# A nanobody against a Bacteriovorax transcriptional regulator domain

The target is transcriptional regulatory protein, C-terminal domain protein, from Bacteriovorax sp. BSW11_IV.

Target sequence: MNKINEAKARNNSTDEIYLVHEDMKLNKKLQTLAINGSDVSISQTEFKFLCYLIHHKDKLIPRDEIVTNVWGENFYITKNNFNTHVSNLRRKIVESIYTIYAIKGAGIKFSKKEI

Starting nanobody, numbered sequentially: QVQLQESGGGLVQAGGSLRLSCAASGSISKFYSFDWDRQAPGKQRELVATILSSGDTTYADSVKGRFTISRDNAKNTVYLQMNSLKPEDTAVYYCNAIYLRNPTEGDQYWGQGTQVTVSS

All structures and binding effects here are predicted by computer, not measured experimentally.

## CDR1, CDR2 and the CDR3 backbone

Q: Does Y32R+S33Y+S53Y+T58Y push the starting binder's predicted affinity up or down?

A: Far down. The mutant has no reliable pose. Originally, binder Y32 lies against target Y101, S111 and E114, while binder S33 and T58 hydrogen-bond to target K109 and D58. Three new tyrosines may crowd the interface, but no single swap can be blamed.

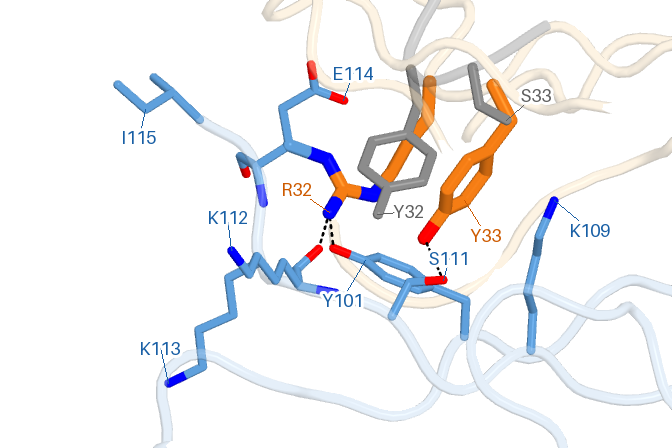
Y32R and S33Y near target Y101, K109 and E114, with old side chains gray, new ones orange and target residues blue. Dashes in these pictures mark polar contacts in a single prediction; the description keeps to bonds found in a majority of the models.

Q: Which direction does predicted binding move with G106W?

A: Sharply downward. Binder G106 makes backbone hydrogen bonds with target A102 and K104, whereas the mutant cannot be placed with confidence. Glycine lets backbones approach closely, probably leaving no room for tryptophan.

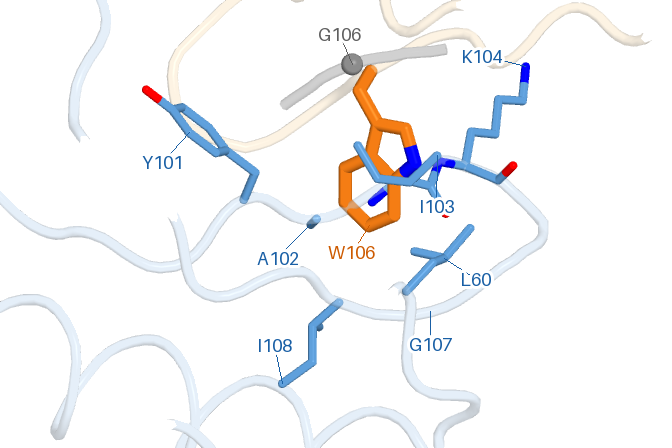
G106W, laid onto the earlier pose, near target A102, I103 and K104.

Q: Would the binder be expected to bind better or worse after E105Q?

A: Neither; it should be similar. Both side chains only graze target A102, so the charge seems unimportant. The starting design remains the running best.

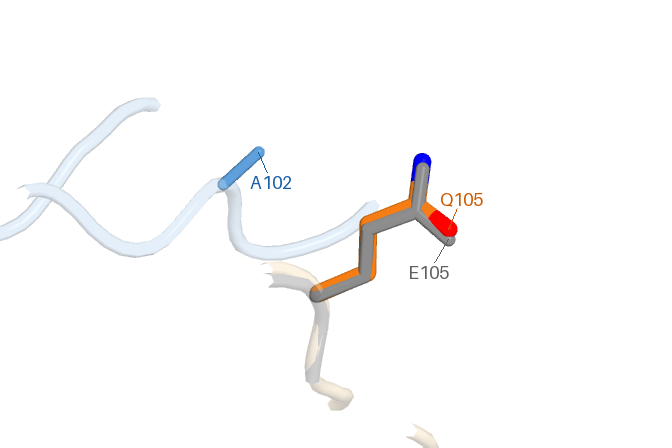
E105Q beside target A102.

Q: Does T50F+L100I+P103F+G106H raise or lower modelled affinity?

A: It lowers it greatly, and no dependable pose emerges. Before the swaps, binder L100 rests on target Y101 and E114, while binder T50 and P103 make little contact. Losing the glycine is a plausible cause, though the other swaps may contribute.

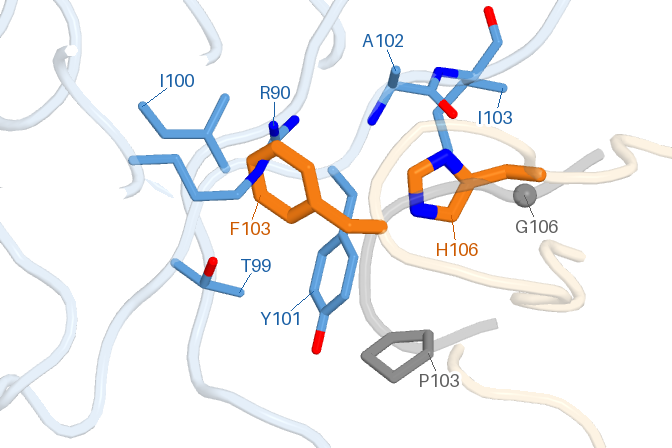
G106H and P103F, laid onto the earlier pose, near target R90, Y101 and A102.

## Binder positions 32 and 107

Q: Which way does computed binding go with Y32A?

A: Downward. Alanine still touches target E114 but gives up the tyrosine's packing on target Y101 and S111 and its hydrogen bond to the target K112 backbone. A new hydrogen bond from binder S53 to target E114 apparently cannot compensate.

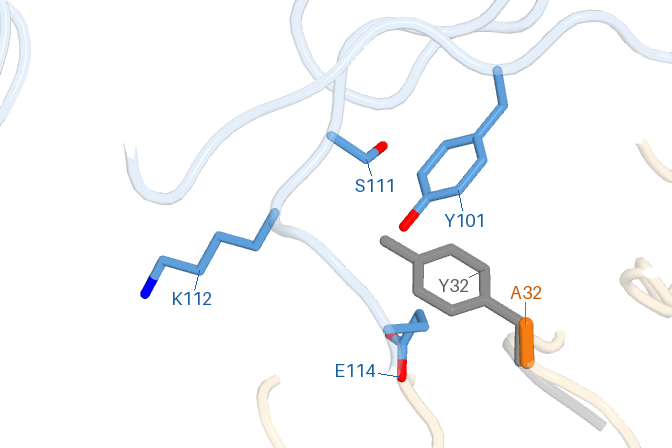
Y32A among target Y101, S111, K112 and E114.

Q: Is binding predicted to be better or worse after D107R?

A: Worse. The aspartate only brushes target I103 and K104. Arginine lies against that lysine, bringing two positive charges together, and their repulsion probably outweighs the added contact.

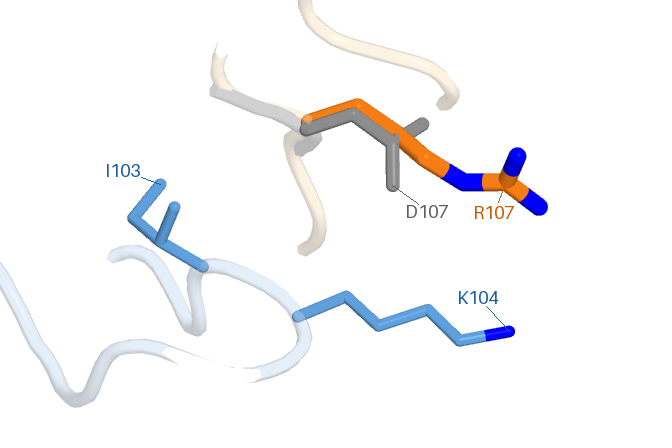
D107R beside target I103 and K104.

Q: In your opinion, does Y32H push predicted affinity up or down?

A: Up, and this mutant becomes the running best. Histidine trades the tyrosine's contacts with target Y101, S111 and K112 for packing on target K109 and a hydrogen bond to target E114. A compact polar ring may suit these charged neighbors. The contacts do not fully explain the gain, however: binder D35 and D56 lose their salt bridges to target K109 and K112, and binder T58 loses its hydrogen bond.

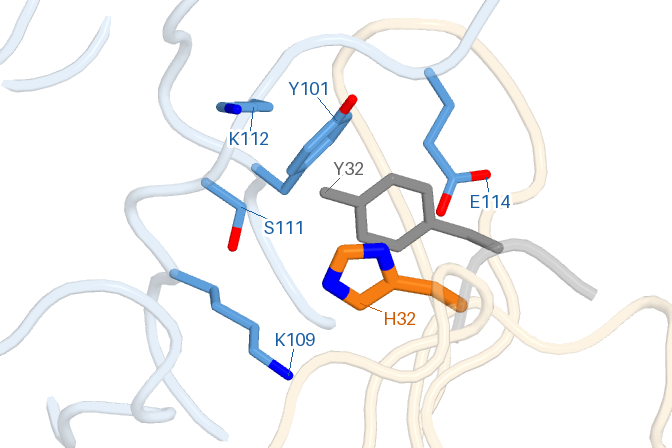
Y32H among target Y101, K109, K112 and E114.

## CDR3 and its neighboring loops

Q: Which direction does modelled binding take with H32K+S33W+E105L+Q108F?

A: Steeply downward, with no credible pose. The swaps remove the histidine that bonds to target E114 and the serine that bonds to target K109, while binder E105 and Q108 had only glancing contacts. Added bulk or positive charge near target K109 could be responsible, but the effects cannot be separated.

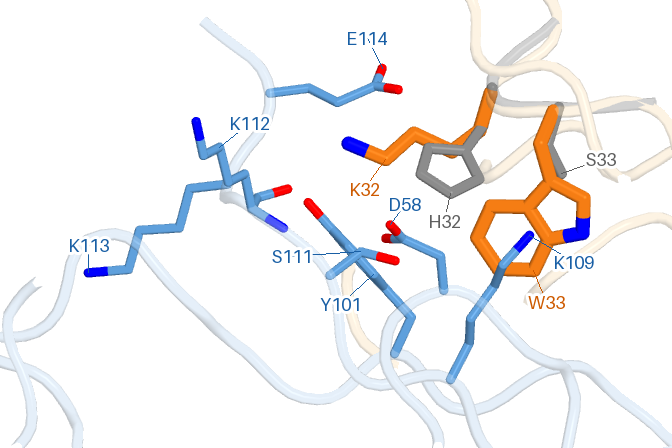
H32K and S33W, laid onto the earlier pose, near target Y101, K109 and E114.

Q: Should we expect better or worse binding after S33G+L52M+R101W+G106R?

A: Much worse, and the mutant's placement is uncertain. In the running best, binder S33 bonds to target K109, binder L52 leans on target D58, and binder R101 skims target K104. Arginine at binder position 106 may disrupt the backbone pairing, though it is not tested alone.

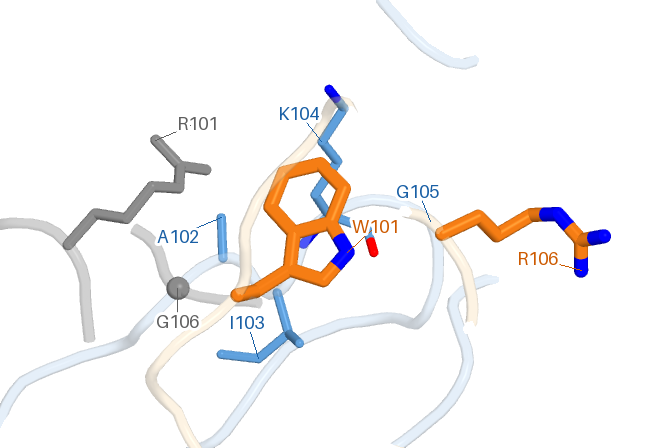
R101W and G106R, laid onto the earlier pose, near target A102, I103 and K104.

Q: Does G106Q send computed affinity up or down?

A: Far down, again without a trustworthy pose. Even a flexible, neutral side chain seems unable to replace glycine against target A102 and K104. Together with G106W, this suggests that the site needs glycine's small size or backbone freedom.

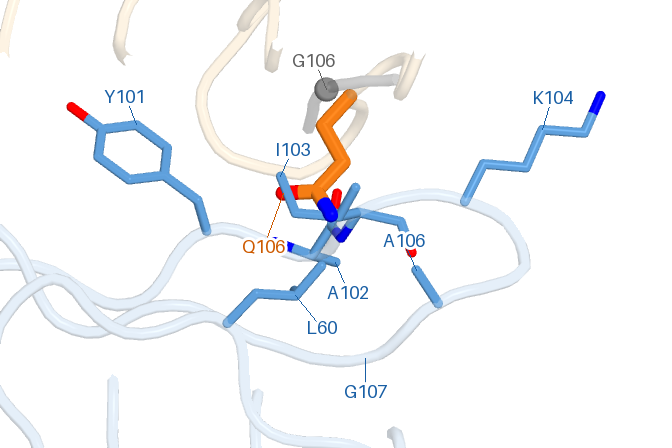
G106Q, laid onto the earlier pose, near target A102, I103 and K104.

Q: Where does predicted binding move with L100A+P103E+T104Y+D107Y?

A: Downward. Binder E103 gains a salt bridge to target R90 and hydrogen bonds to target T99 and the A102 backbone, and binder Y107 settles against target K104. However, binder Y104 lacks the threonine's backbone bond to target A102, and binder A100 no longer reaches target E114. Binder H32 also loses its bond to that glutamate, while binder D35 regains its salt bridge. The losses may outweigh the gains, but no swap is isolated.

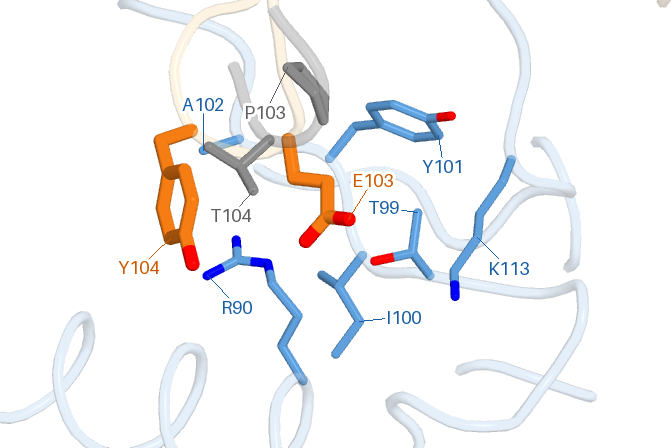
P103E and T104Y near target R90, T99 and A102.

Q: Would predicted binding be better or worse after F34M+D56E+I98L+T104I?

A: Better, and all four swaps join Y32H in the running best. Binder E56 forms a salt bridge with target K112, where the shorter aspartate had no steady contact, although it also approaches the like-charged target E22. Binder L98 keeps the packing on target I103, and binder I104 keeps both the contact with target R90 and the backbone bond to target A102. Binder position 34 makes no lasting contact either way.

Elsewhere, binder H32 shifts to target Y101 and the K112 backbone, losing its packing on target K109 and its bond to target E114. Binder D35 pairs with target K109 as binder S33 lets go. The salt bridges may help, but the credit belongs to the combination.

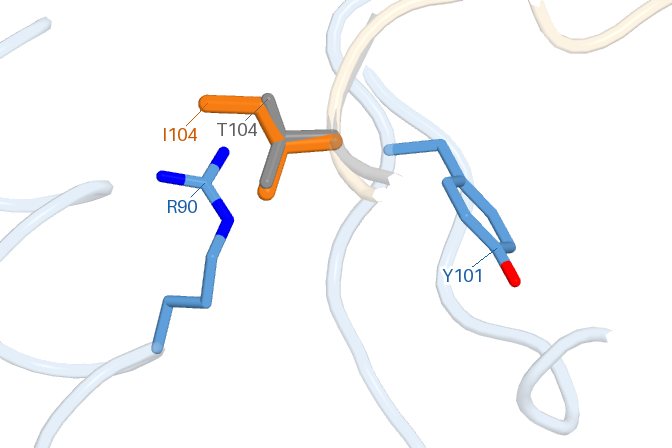
T104I beside target R90 and Y101.

## CDR2 and the start of CDR3

Q: Do you think T58E pushes modelled affinity up or down?

A: Down. Threonine hardly contacts target K57 and D58, whereas glutamate forms a salt bridge with the lysine. That contact does not explain the decline, though an acid so near target D58 might be unfavorable.

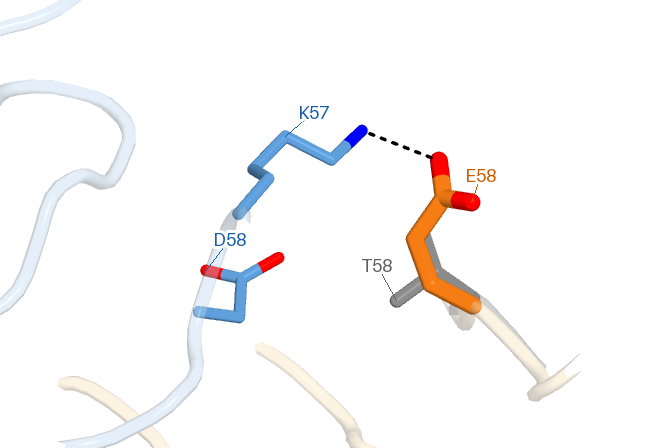
T58E beside target K57 and D58.

Q: Which direction is binding predicted to move with L98K?

A: Sharply downward, leaving no convincing pose. The leucine makes a hydrophobic contact with target I103. Lysine would probably bury a charge there, close to the positive target K109.

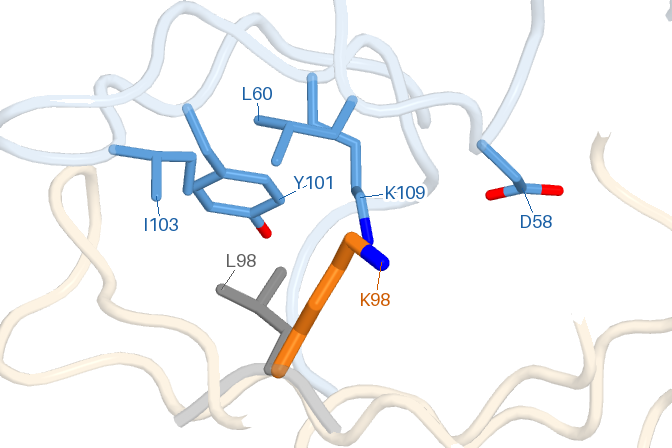
L98K, laid onto the earlier pose, near target I103 and K109.

Q: Would the binder be expected to hold better or worse after S54T?

A: Neither; it should be similar. Serine and threonine both lack steady contact with the target, so the extra methyl group probably has little to act on. The swap is not kept.

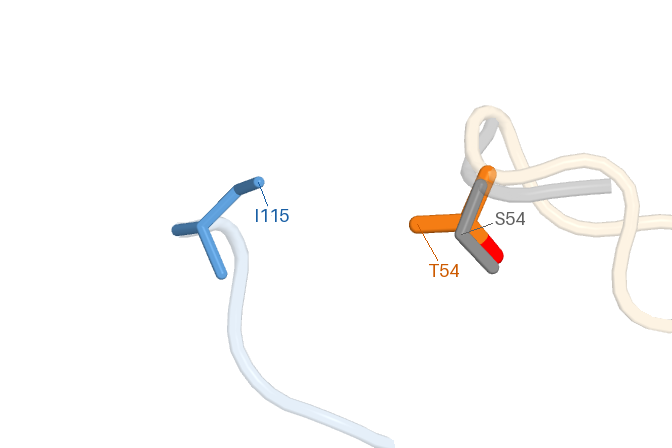
S54T with target I115.

Q: Does T50N shift computed affinity up or down?

A: Neither direction, it seems. Both small polar residues rest against target D58. Binder T58 gains a hydrogen bond to target K57 without evident benefit, and the running best is unchanged.

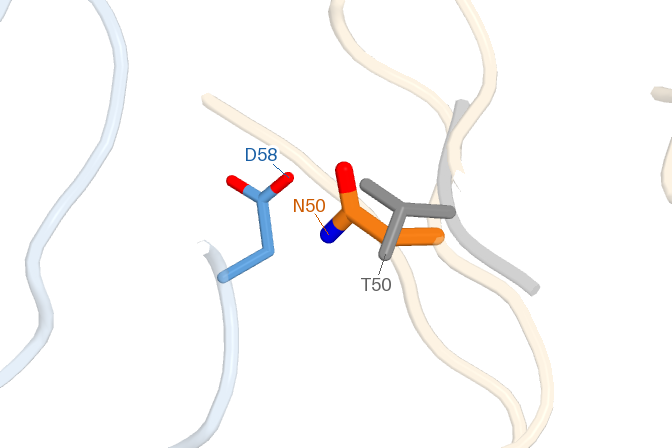
T50N beside target D58.

## The whole interface

The overall best design carries Y32H+F34M+D56E+I98L+T104I. It is predicted to bind far better than the start, with moderate confidence in the modelled interface.

Final sequence: QVQLQESGGGLVQAGGSLRLSCAASGSISKFHSMDWDRQAPGKQRELVATILSSGETTYADSVKGRFTISRDNAKNTVYLQMNSLKPEDTAVYYCNALYLRNPIEGDQYWGQGTQVTVSS

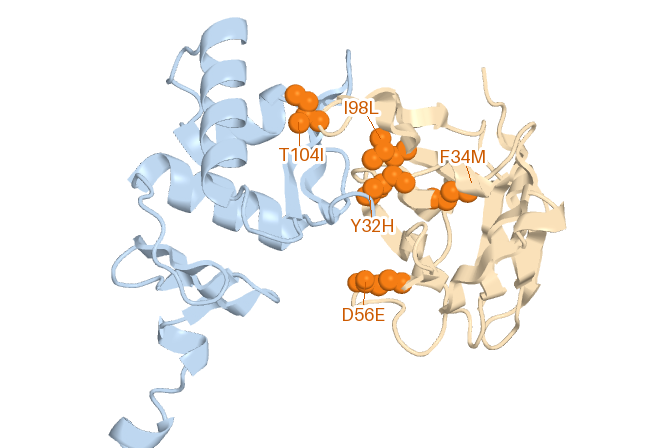
The final complex, with the target pale blue, the binder pale orange and side chains that differ from the start as orange spheres.

The predictions favor a CDR3 that pairs its backbone with target A102 through binder positions 104 and 106. Glycine belongs at 106, where every mutant replacing it fares far worse. Hydrophobic residues carry the nearby packing: binder L98 on target I103, binder L100 on target Y101 and E114, and binder I104 on target R90.

At binder position 32, the predictions favor a ring, with histidine ahead of tyrosine and alanine behind both. Acids at binder positions 35 and 56 complement target K109 and K112, although the benefit of E56 is not isolated. Binder positions 50, 54 and 105 tolerate the conservative swaps tried.

The predictions argue against lysine at binder position 98, arginine at 107 beside target K104, and glutamate at 58 despite its salt bridge. They also disfavor the combinations that add several bulky side chains at once.